# Nanobody variants against a hydrophobic patch on a bacterial toxin

A methionine on a helix of the target, a bacterial toxin, lay at the centre of the nanobody's modelled binding site. All structures and binding outcomes here came from computation, not experiment.

Target sequence: MKTIVWDNEKNLKLKAERGVSFEDVLFHIMRGDILDLLGHPGKKHKHQQLMVVRINDYAYLVPFVETENEILLKTIIPSRKATKNYLSEDE

Starting nanobody: QLQLVESGGGLVQAGGSMRLSCAASGSIIGYLMGWHRQAPGKQRELVAAIYNGVTAYDDSVKGRFTISRDNTKNTVYLQMNSLKVEDTAVYYCARLELGRDVPFYWGQGTQVTVSS

Modelled complex:
Amino acid sequence: MKTIVWDNEKNLKLKAERGVSFEDVLFHIMRGDILDLLGHPGKKHKHQQLMVVRINDYAYLVPFVETENEILLKTIIPSRKATKNYLSEDE
Amino acid sequence: QLQLVESGGGLVQAGGSMRLSCAASGSIIGYLMGWHRQAPGKQRELVAAIYNGVTAYDDSVKGRFTISRDNTKNTVYLQMNSLKVEDTAVYYCARLELGRDVPFYWGQGTQVTVSS
């Protein structure tokens, strides 16, 4: 079991510049809005993994790094391609 | 392993108040905690969540419900005011676990019934 952490200054910039926060990501994951989990659990610190999260009918890419005791959320990227790929009404 | 036990539910008249409690058998510090509810014939939906003092609410309960936590008691609370018949549901406490899957630890639920 691992705690979830992030850089507070990065979070403030995301709120100011993109209107989303890491708290928004967590709350939407808790709502069941995780669309996909991509990448391999890598060796230690070399590999990022990627969550795809729905927020307000748009898909966001959330890269993160898993360590022994923590999951570090790196950033939140709005993605038109992921929105098309994951939130299309077609299968 | 982790157990979440809800209490405080019951019958209440519309306009009334009720406080739910969720006692955890383990630490809640550094975890995302929340309350979900499920009305008959509906899907389970998030009501409120809390992480490190930052809270979020479903629009239907904003201004009426308040989520809080006591880390020393490993307990999460949901204060429900100005209750409406539409708030009738089984309320579940949850803790989010991130990992290979995205599992929740769920409590057994506590019934809240709001009568007009």

That residue, target Met30, was surrounded by binder Leu32, His36, Leu46 and Phe104. Nearby, CDR2 covered target Phe27, binder Tyr51 hydrogen-bonded to the backbone of target Ile4, and CDR3 rested on target Ile4, Ile29 and Ile34.

## 1. A56S + F104I

A56S + F104I outperformed the starting design in silico and became the parent, the basis for further changes. In CDR2, Ser56 kept alanine's contact with target Phe27. In CDR3, Ile104 only grazed target Met30, where phenylalanine had packed, while binder Tyr31 gained contact with target Thr3. Neither change could be credited alone.

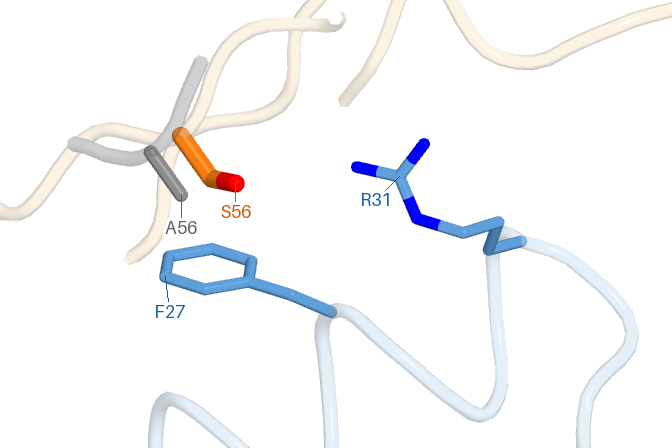
A56S beside target Phe27 and Arg31, with the old side chain gray, the new one orange and target residues blue. The close-ups each come from a single predicted structure, whose polar contacts are dashed; the text goes by what most predictions agree on, which may be fewer bonds.

## 2. Y51F + A94I + E97W + R100T

The calculation strongly disfavored Y51F + A94I + E97W + R100T. No reliable pose emerged. Possible costs included removing the hydroxyl of binder Tyr51, which had bonded to the target Ile4 backbone, and replacing binder Arg100, which had bonded to target His47.

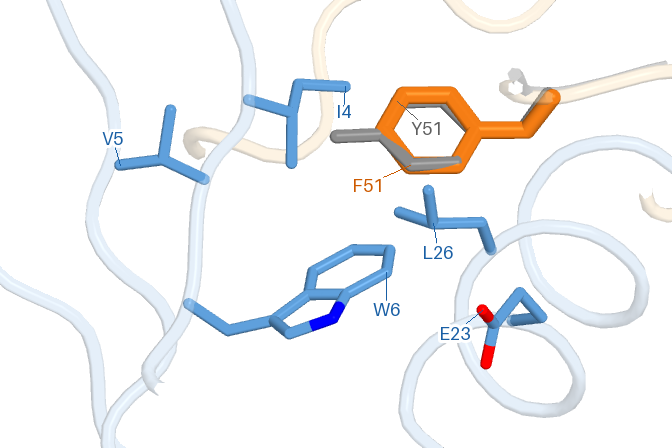
Y51F laid onto the parent's pose, near target Ile4, Trp6 and Leu26.

## 3. S56L + G99K

S56L + G99K came out far behind in the prediction. Binder Leu56 still met target Phe27, and Lys99 in CDR3 remained peripheral. However, binder Gly30 lost its backbone hydrogen bond with target Ile4, and binder Val54 left target Glu23, suggesting that added bulk disturbed the fit.

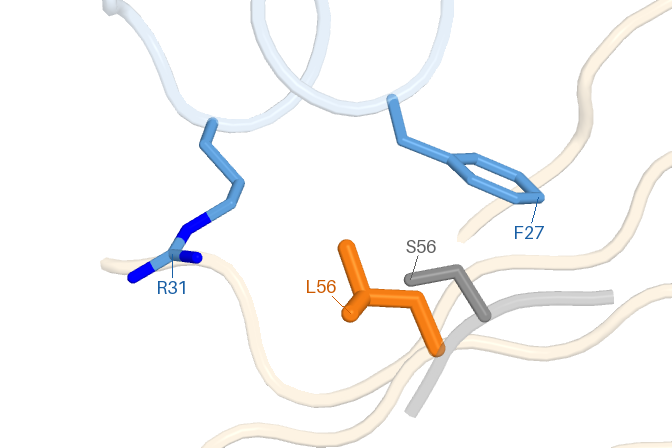
S56L beside target Phe27 and Arg31.

## 4. Y51F + D58Q + E97R + R100K

Y51F + D58Q + E97R + R100K was predicted to impair binding severely. The nanobody could not be placed with confidence. Binder Asp58 and Glu97 had made little or no contact, so suspicion again fell on the hydrogen-bonding residues, Tyr51 and Arg100.

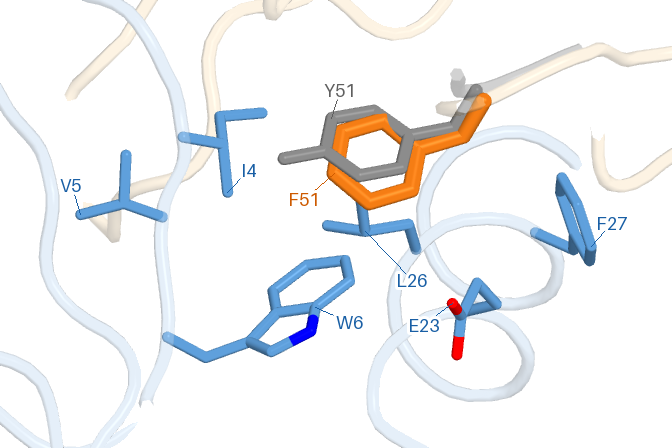
Y51F superimposed on the parent's pose, with target Ile4, Trp6, Leu26 and Phe27.

## 5. G30E + G34I + Y51I + R95V

G30E + G34I + Y51I + R95V greatly underperformed in silico. Its pose was uncertain. Isoleucine could not reproduce the side-chain hydrogen bond of binder Tyr51, and replacing the CDR1 glycines may have crowded the approach to target Ile4 and Met30.

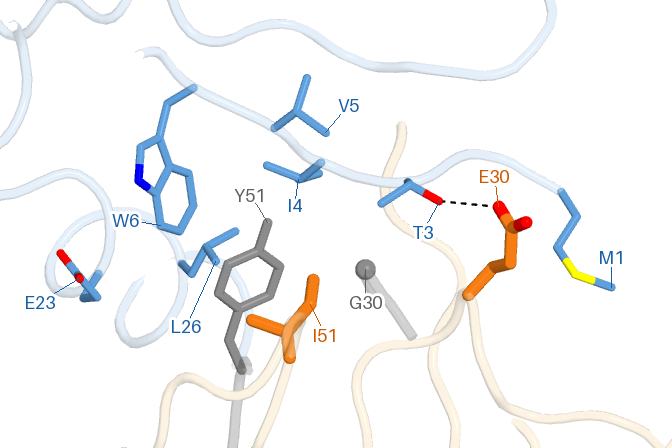
Y51I and G30E near target Thr3, Ile4 and Trp6.

## 6. M33F + R95I + L96Y + L98M

Affinity was expected to fall sharply with M33F + R95I + L96Y + L98M. In the parent, CDR3 Leu96 had touched target Ile29, and its neighbour Leu98 had lain against target Ile4, Ile29 and Ile71. With no dependable model of the new complex, the contacts could not explain the loss.

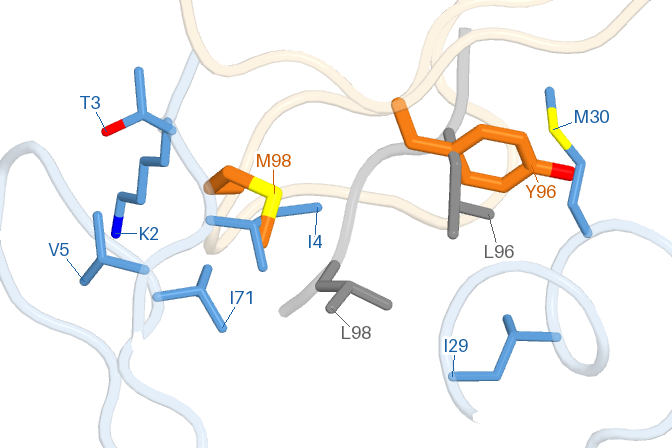
L98M and L96Y laid onto the parent's pose, near target Ile4, Ile29 and Ile71.

## 7. G30N + L32I + Y51Q + S56A

G30N + L32I + Y51Q + S56A was heavily disfavored by the calculation. The pose shifted, although binder Gln51 kept the hydrogen bond to target Ile4. In CDR1, Asn30 lacked glycine's backbone bond, and Ile32 reached target Met30 but not Leu26 or Phe27. Binder His36 also stopped packing against target Met30, suggesting a looser hold on the helix.

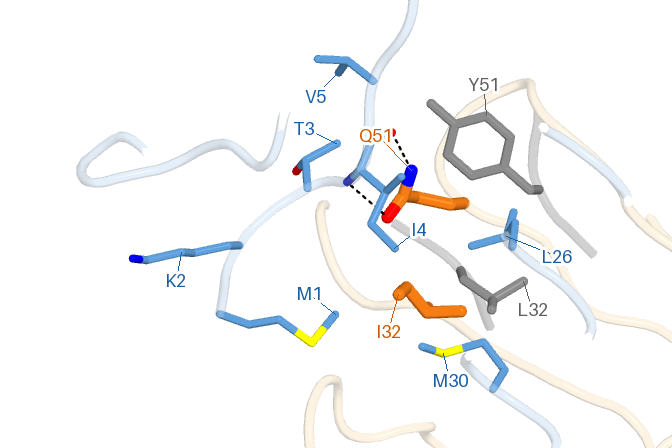
Y51Q and L32I with target Thr3, Ile4, Leu26 and Met30.

## 8. Y51D + S56A

Y51D + S56A came out behind in the prediction. In a shifted pose, binder Asp51 still bonded to the target Ile4 backbone but lost tyrosine's packing against target Ile4, Trp6 and Leu26. A short, charged side chain probably suited that nonpolar surface poorly. Binder Ala56 stayed on target Phe27.

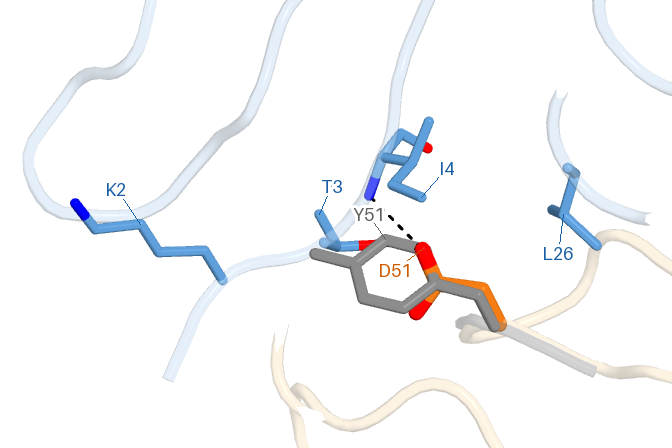
Y51D near target Thr3, Ile4 and Leu26, with the parent laid onto the new pose.

## 9. G34E + T55M + E97L + D101F

G34E + T55M + E97L + D101F was expected to reduce affinity greatly. No convincing pose was found, although the replaced residues had only brushed the target. One possible cause was the charge and bulk of binder Glu34, where glycine had adjoined target Met30.

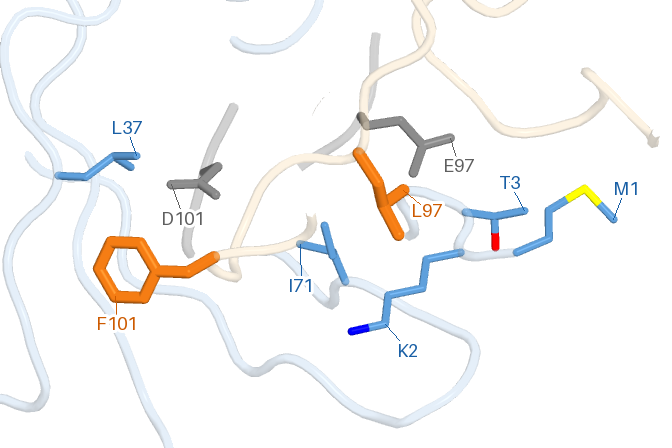
E97L and D101F near target Met1, Lys2 and Leu37.

## 10. L32D + M33G + G34L + R95Q

In silico, L32D + M33G + G34L + R95Q underperformed by a wide margin. Its placement was unresolved. Binder Leu32 had nestled among target Leu26, Phe27 and Met30, where burying an aspartate would probably be costly.

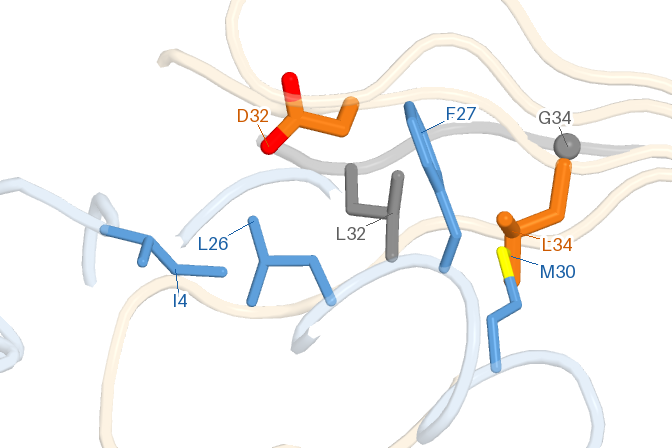
L32D and G34L superimposed on the parent's pose, beside target Leu26, Phe27 and Met30.

## 11. G30Y

G30Y was predicted to improve binding and was carried forward. In CDR1, Tyr30 preserved the backbone-to-backbone hydrogen bond with target Ile4 and added packing against target Thr3. That extra surface plausibly outweighed the lost contact between binder Tyr31 and target Met1.

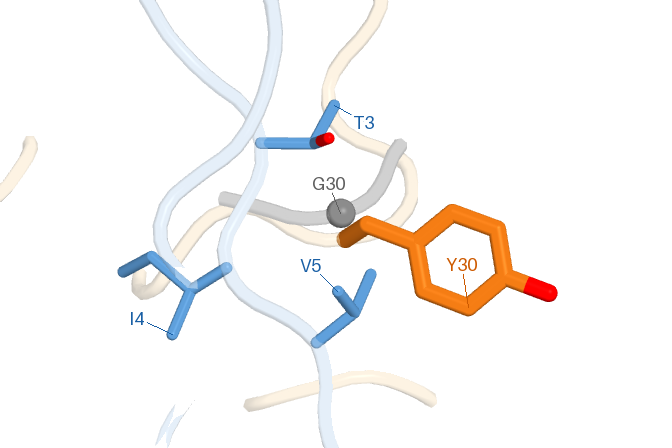
G30Y alongside target Thr3, Ile4 and Val5.

## 12. Y51M + V54H + R95W + E97V

The prediction put Y51M + V54H + R95W + E97V far behind the new parent. The pose moved, and binder His54 met target Trp6, whereas valine had covered Glu23 and Phe27. Neither binder Met51 nor Tyr30 hydrogen-bonded to target Ile4, a loss that new nonpolar contacts apparently did not offset.

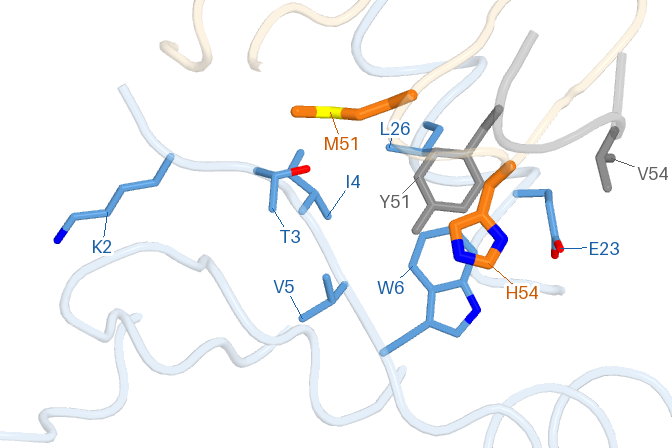
Y51M and V54H near target Thr3, Ile4, Trp6 and Glu23.

## 13. Y30G + Y51Q + R95Y + L98F

Y30G + Y51Q + R95Y + L98F was favored by the calculation and became the parent. In a shifted pose, binder Phe98 kept target Ile4 and Ile71 and exchanged Ile29 for Met51, perhaps filling that hydrophobic patch better than leucine. Binder Gln51 retained the bond to the target Ile4 backbone while packing against Thr3, Ile4 and Leu26. The restored binder Gly30 bonded to target Thr3, and binder Tyr95 only skimmed target Met30. The individual contributions were not separated.

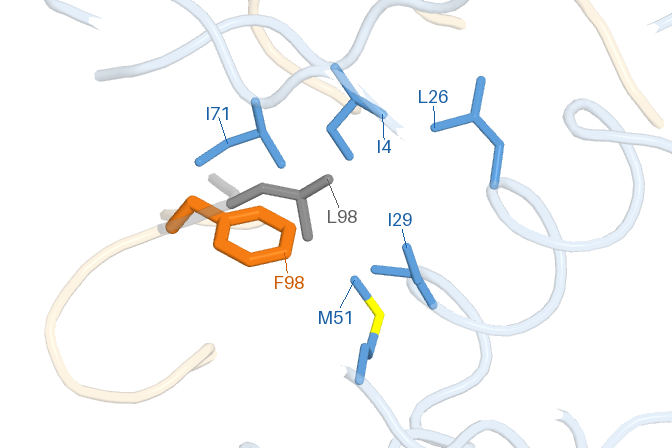
L98F among target Ile4, Ile29, Met51 and Ile71.

## 14. I104W

I104W underperformed this parent in silico. Binder Trp104 kept isoleucine's contact with target Met30 and extended to Gly32, but binder Phe98 lost target Ile4. The large indole may have displaced CDR3.

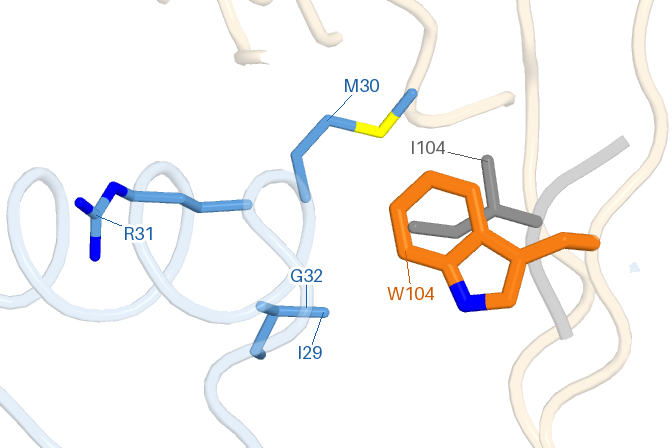
I104W beside target Met30 and Gly32.

## 15. S56T + Y95R + L96D + F98I

S56T + Y95R + L96D + F98I was predicted to impair binding greatly. Binder Asp96 lost target Ile29, and binder Ile98 did not reach target Met51. Binder Val102 and Ile104 lost their packing too, and His36 its hydrogen bond to target Met30. Charge in this nonpolar region probably cost more than a new bond from binder Thr56 to the target Glu23 backbone returned.

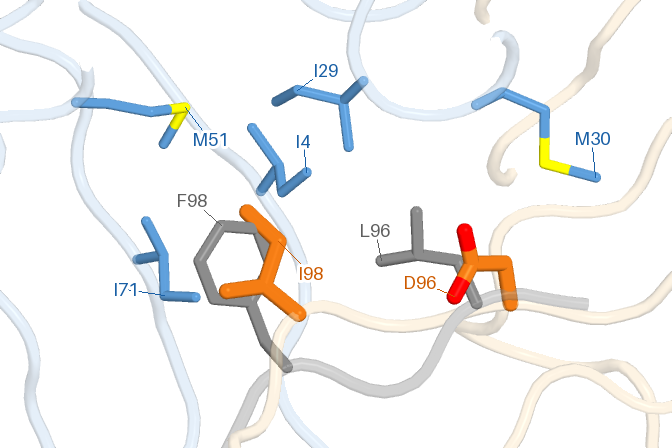
F98I and L96D near target Ile4, Ile29, Met30 and Met51.

## 16. L32Y + F98Y

L32Y + F98Y fell far behind in the prediction. No trustworthy pose resulted. Both original side chains had faced hydrophobic target residues, where tyrosine's size or hydroxyl may have been hard to accommodate.

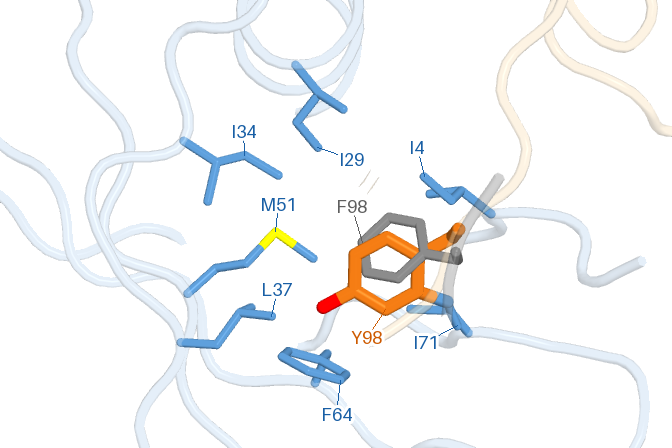
F98Y among target Ile4, Met51, Phe64 and Ile71.

## 17. L96Y

L96Y left predicted binding about unchanged and was not kept. Binder Tyr96 retained target Ile29 and traded Met30 for Ile4 and Ile34. Binder Phe98 moved from target Ile4 and Met51 to Leu37 and Glu66, while binder Val102 lost target Ile34. Gains and losses appeared to cancel.

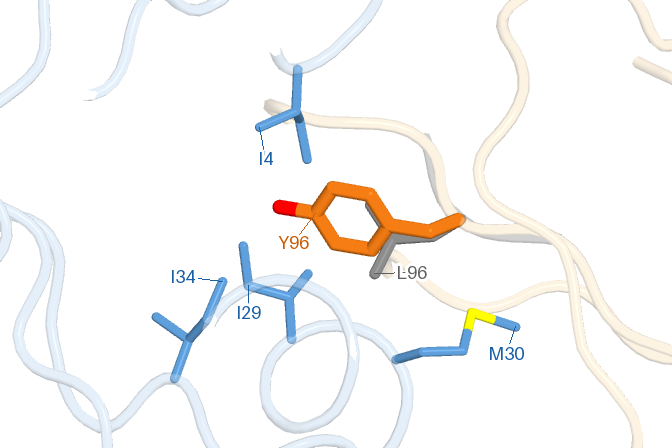
L96Y with target Ile4, Ile29, Met30 and Ile34.

## 18. S56A

S56A came out roughly level in the calculation, so the parent stood. Alanine touched target Phe27 as serine had, and binder Asp58 joined it there. The serine hydroxyl therefore seemed dispensable.

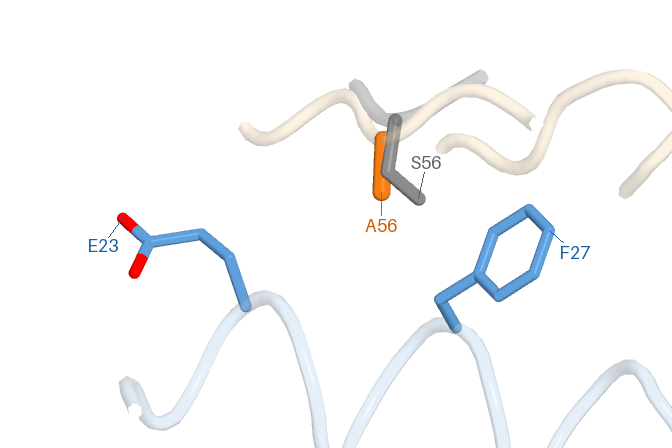
S56A beside target Glu23 and Phe27.

## The best design and the target's preferences

Design 13 was the best overall, far ahead of the start in the prediction and with a confidently modelled interface. It differed from the start by Y51Q + A56S + R95Y + L98F + F104I.

Final sequence: QLQLVESGGGLVQAGGSMRLSCAASGSIIGYLMGWHRQAPGKQRELVAAIQNGVTSYDDSVKGRFTISRDNTKNTVYLQMNSLKVEDTAVYYCAYLEFGRDVPIYWGQGTQVTVSS

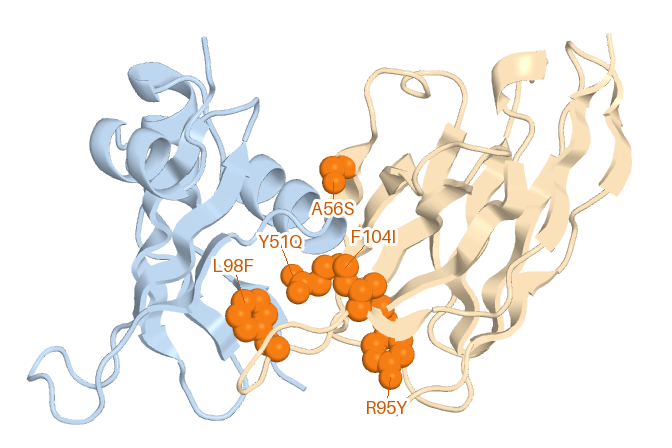
The final complex, with the target pale blue, the binder pale orange and side chains that differ from the start as orange spheres.

The predictions favored a largely nonpolar enclosure for target Met30, formed by binder Leu32, Leu46, Ala49, Leu96 and Ile104, with His36 bonding to the methionine's backbone. Binder Phe98 covered target Ile4, Met51 and Ile71, while binder Val54 and Val102 extended the hydrophobic contact. At binder position 51, the favored designs had an uncharged side chain, glutamine or tyrosine, that both packed and hydrogen-bonded to the target Ile4 backbone. They also kept a backbone hydrogen bond from binder position 30, as glycine or tyrosine, to the same strand. Serine or alanine sufficed at binder position 56, and position 96 tolerated tyrosine.

The calculations argued against tryptophan at binder position 104. Less certainly, because other changes accompanied them, they also disfavored aspartate at binder positions 32, 51 or 96, tyrosine at 32 or 98, bulky replacements for Gly34, and side chains at 51 unable to hydrogen-bond to the target strand.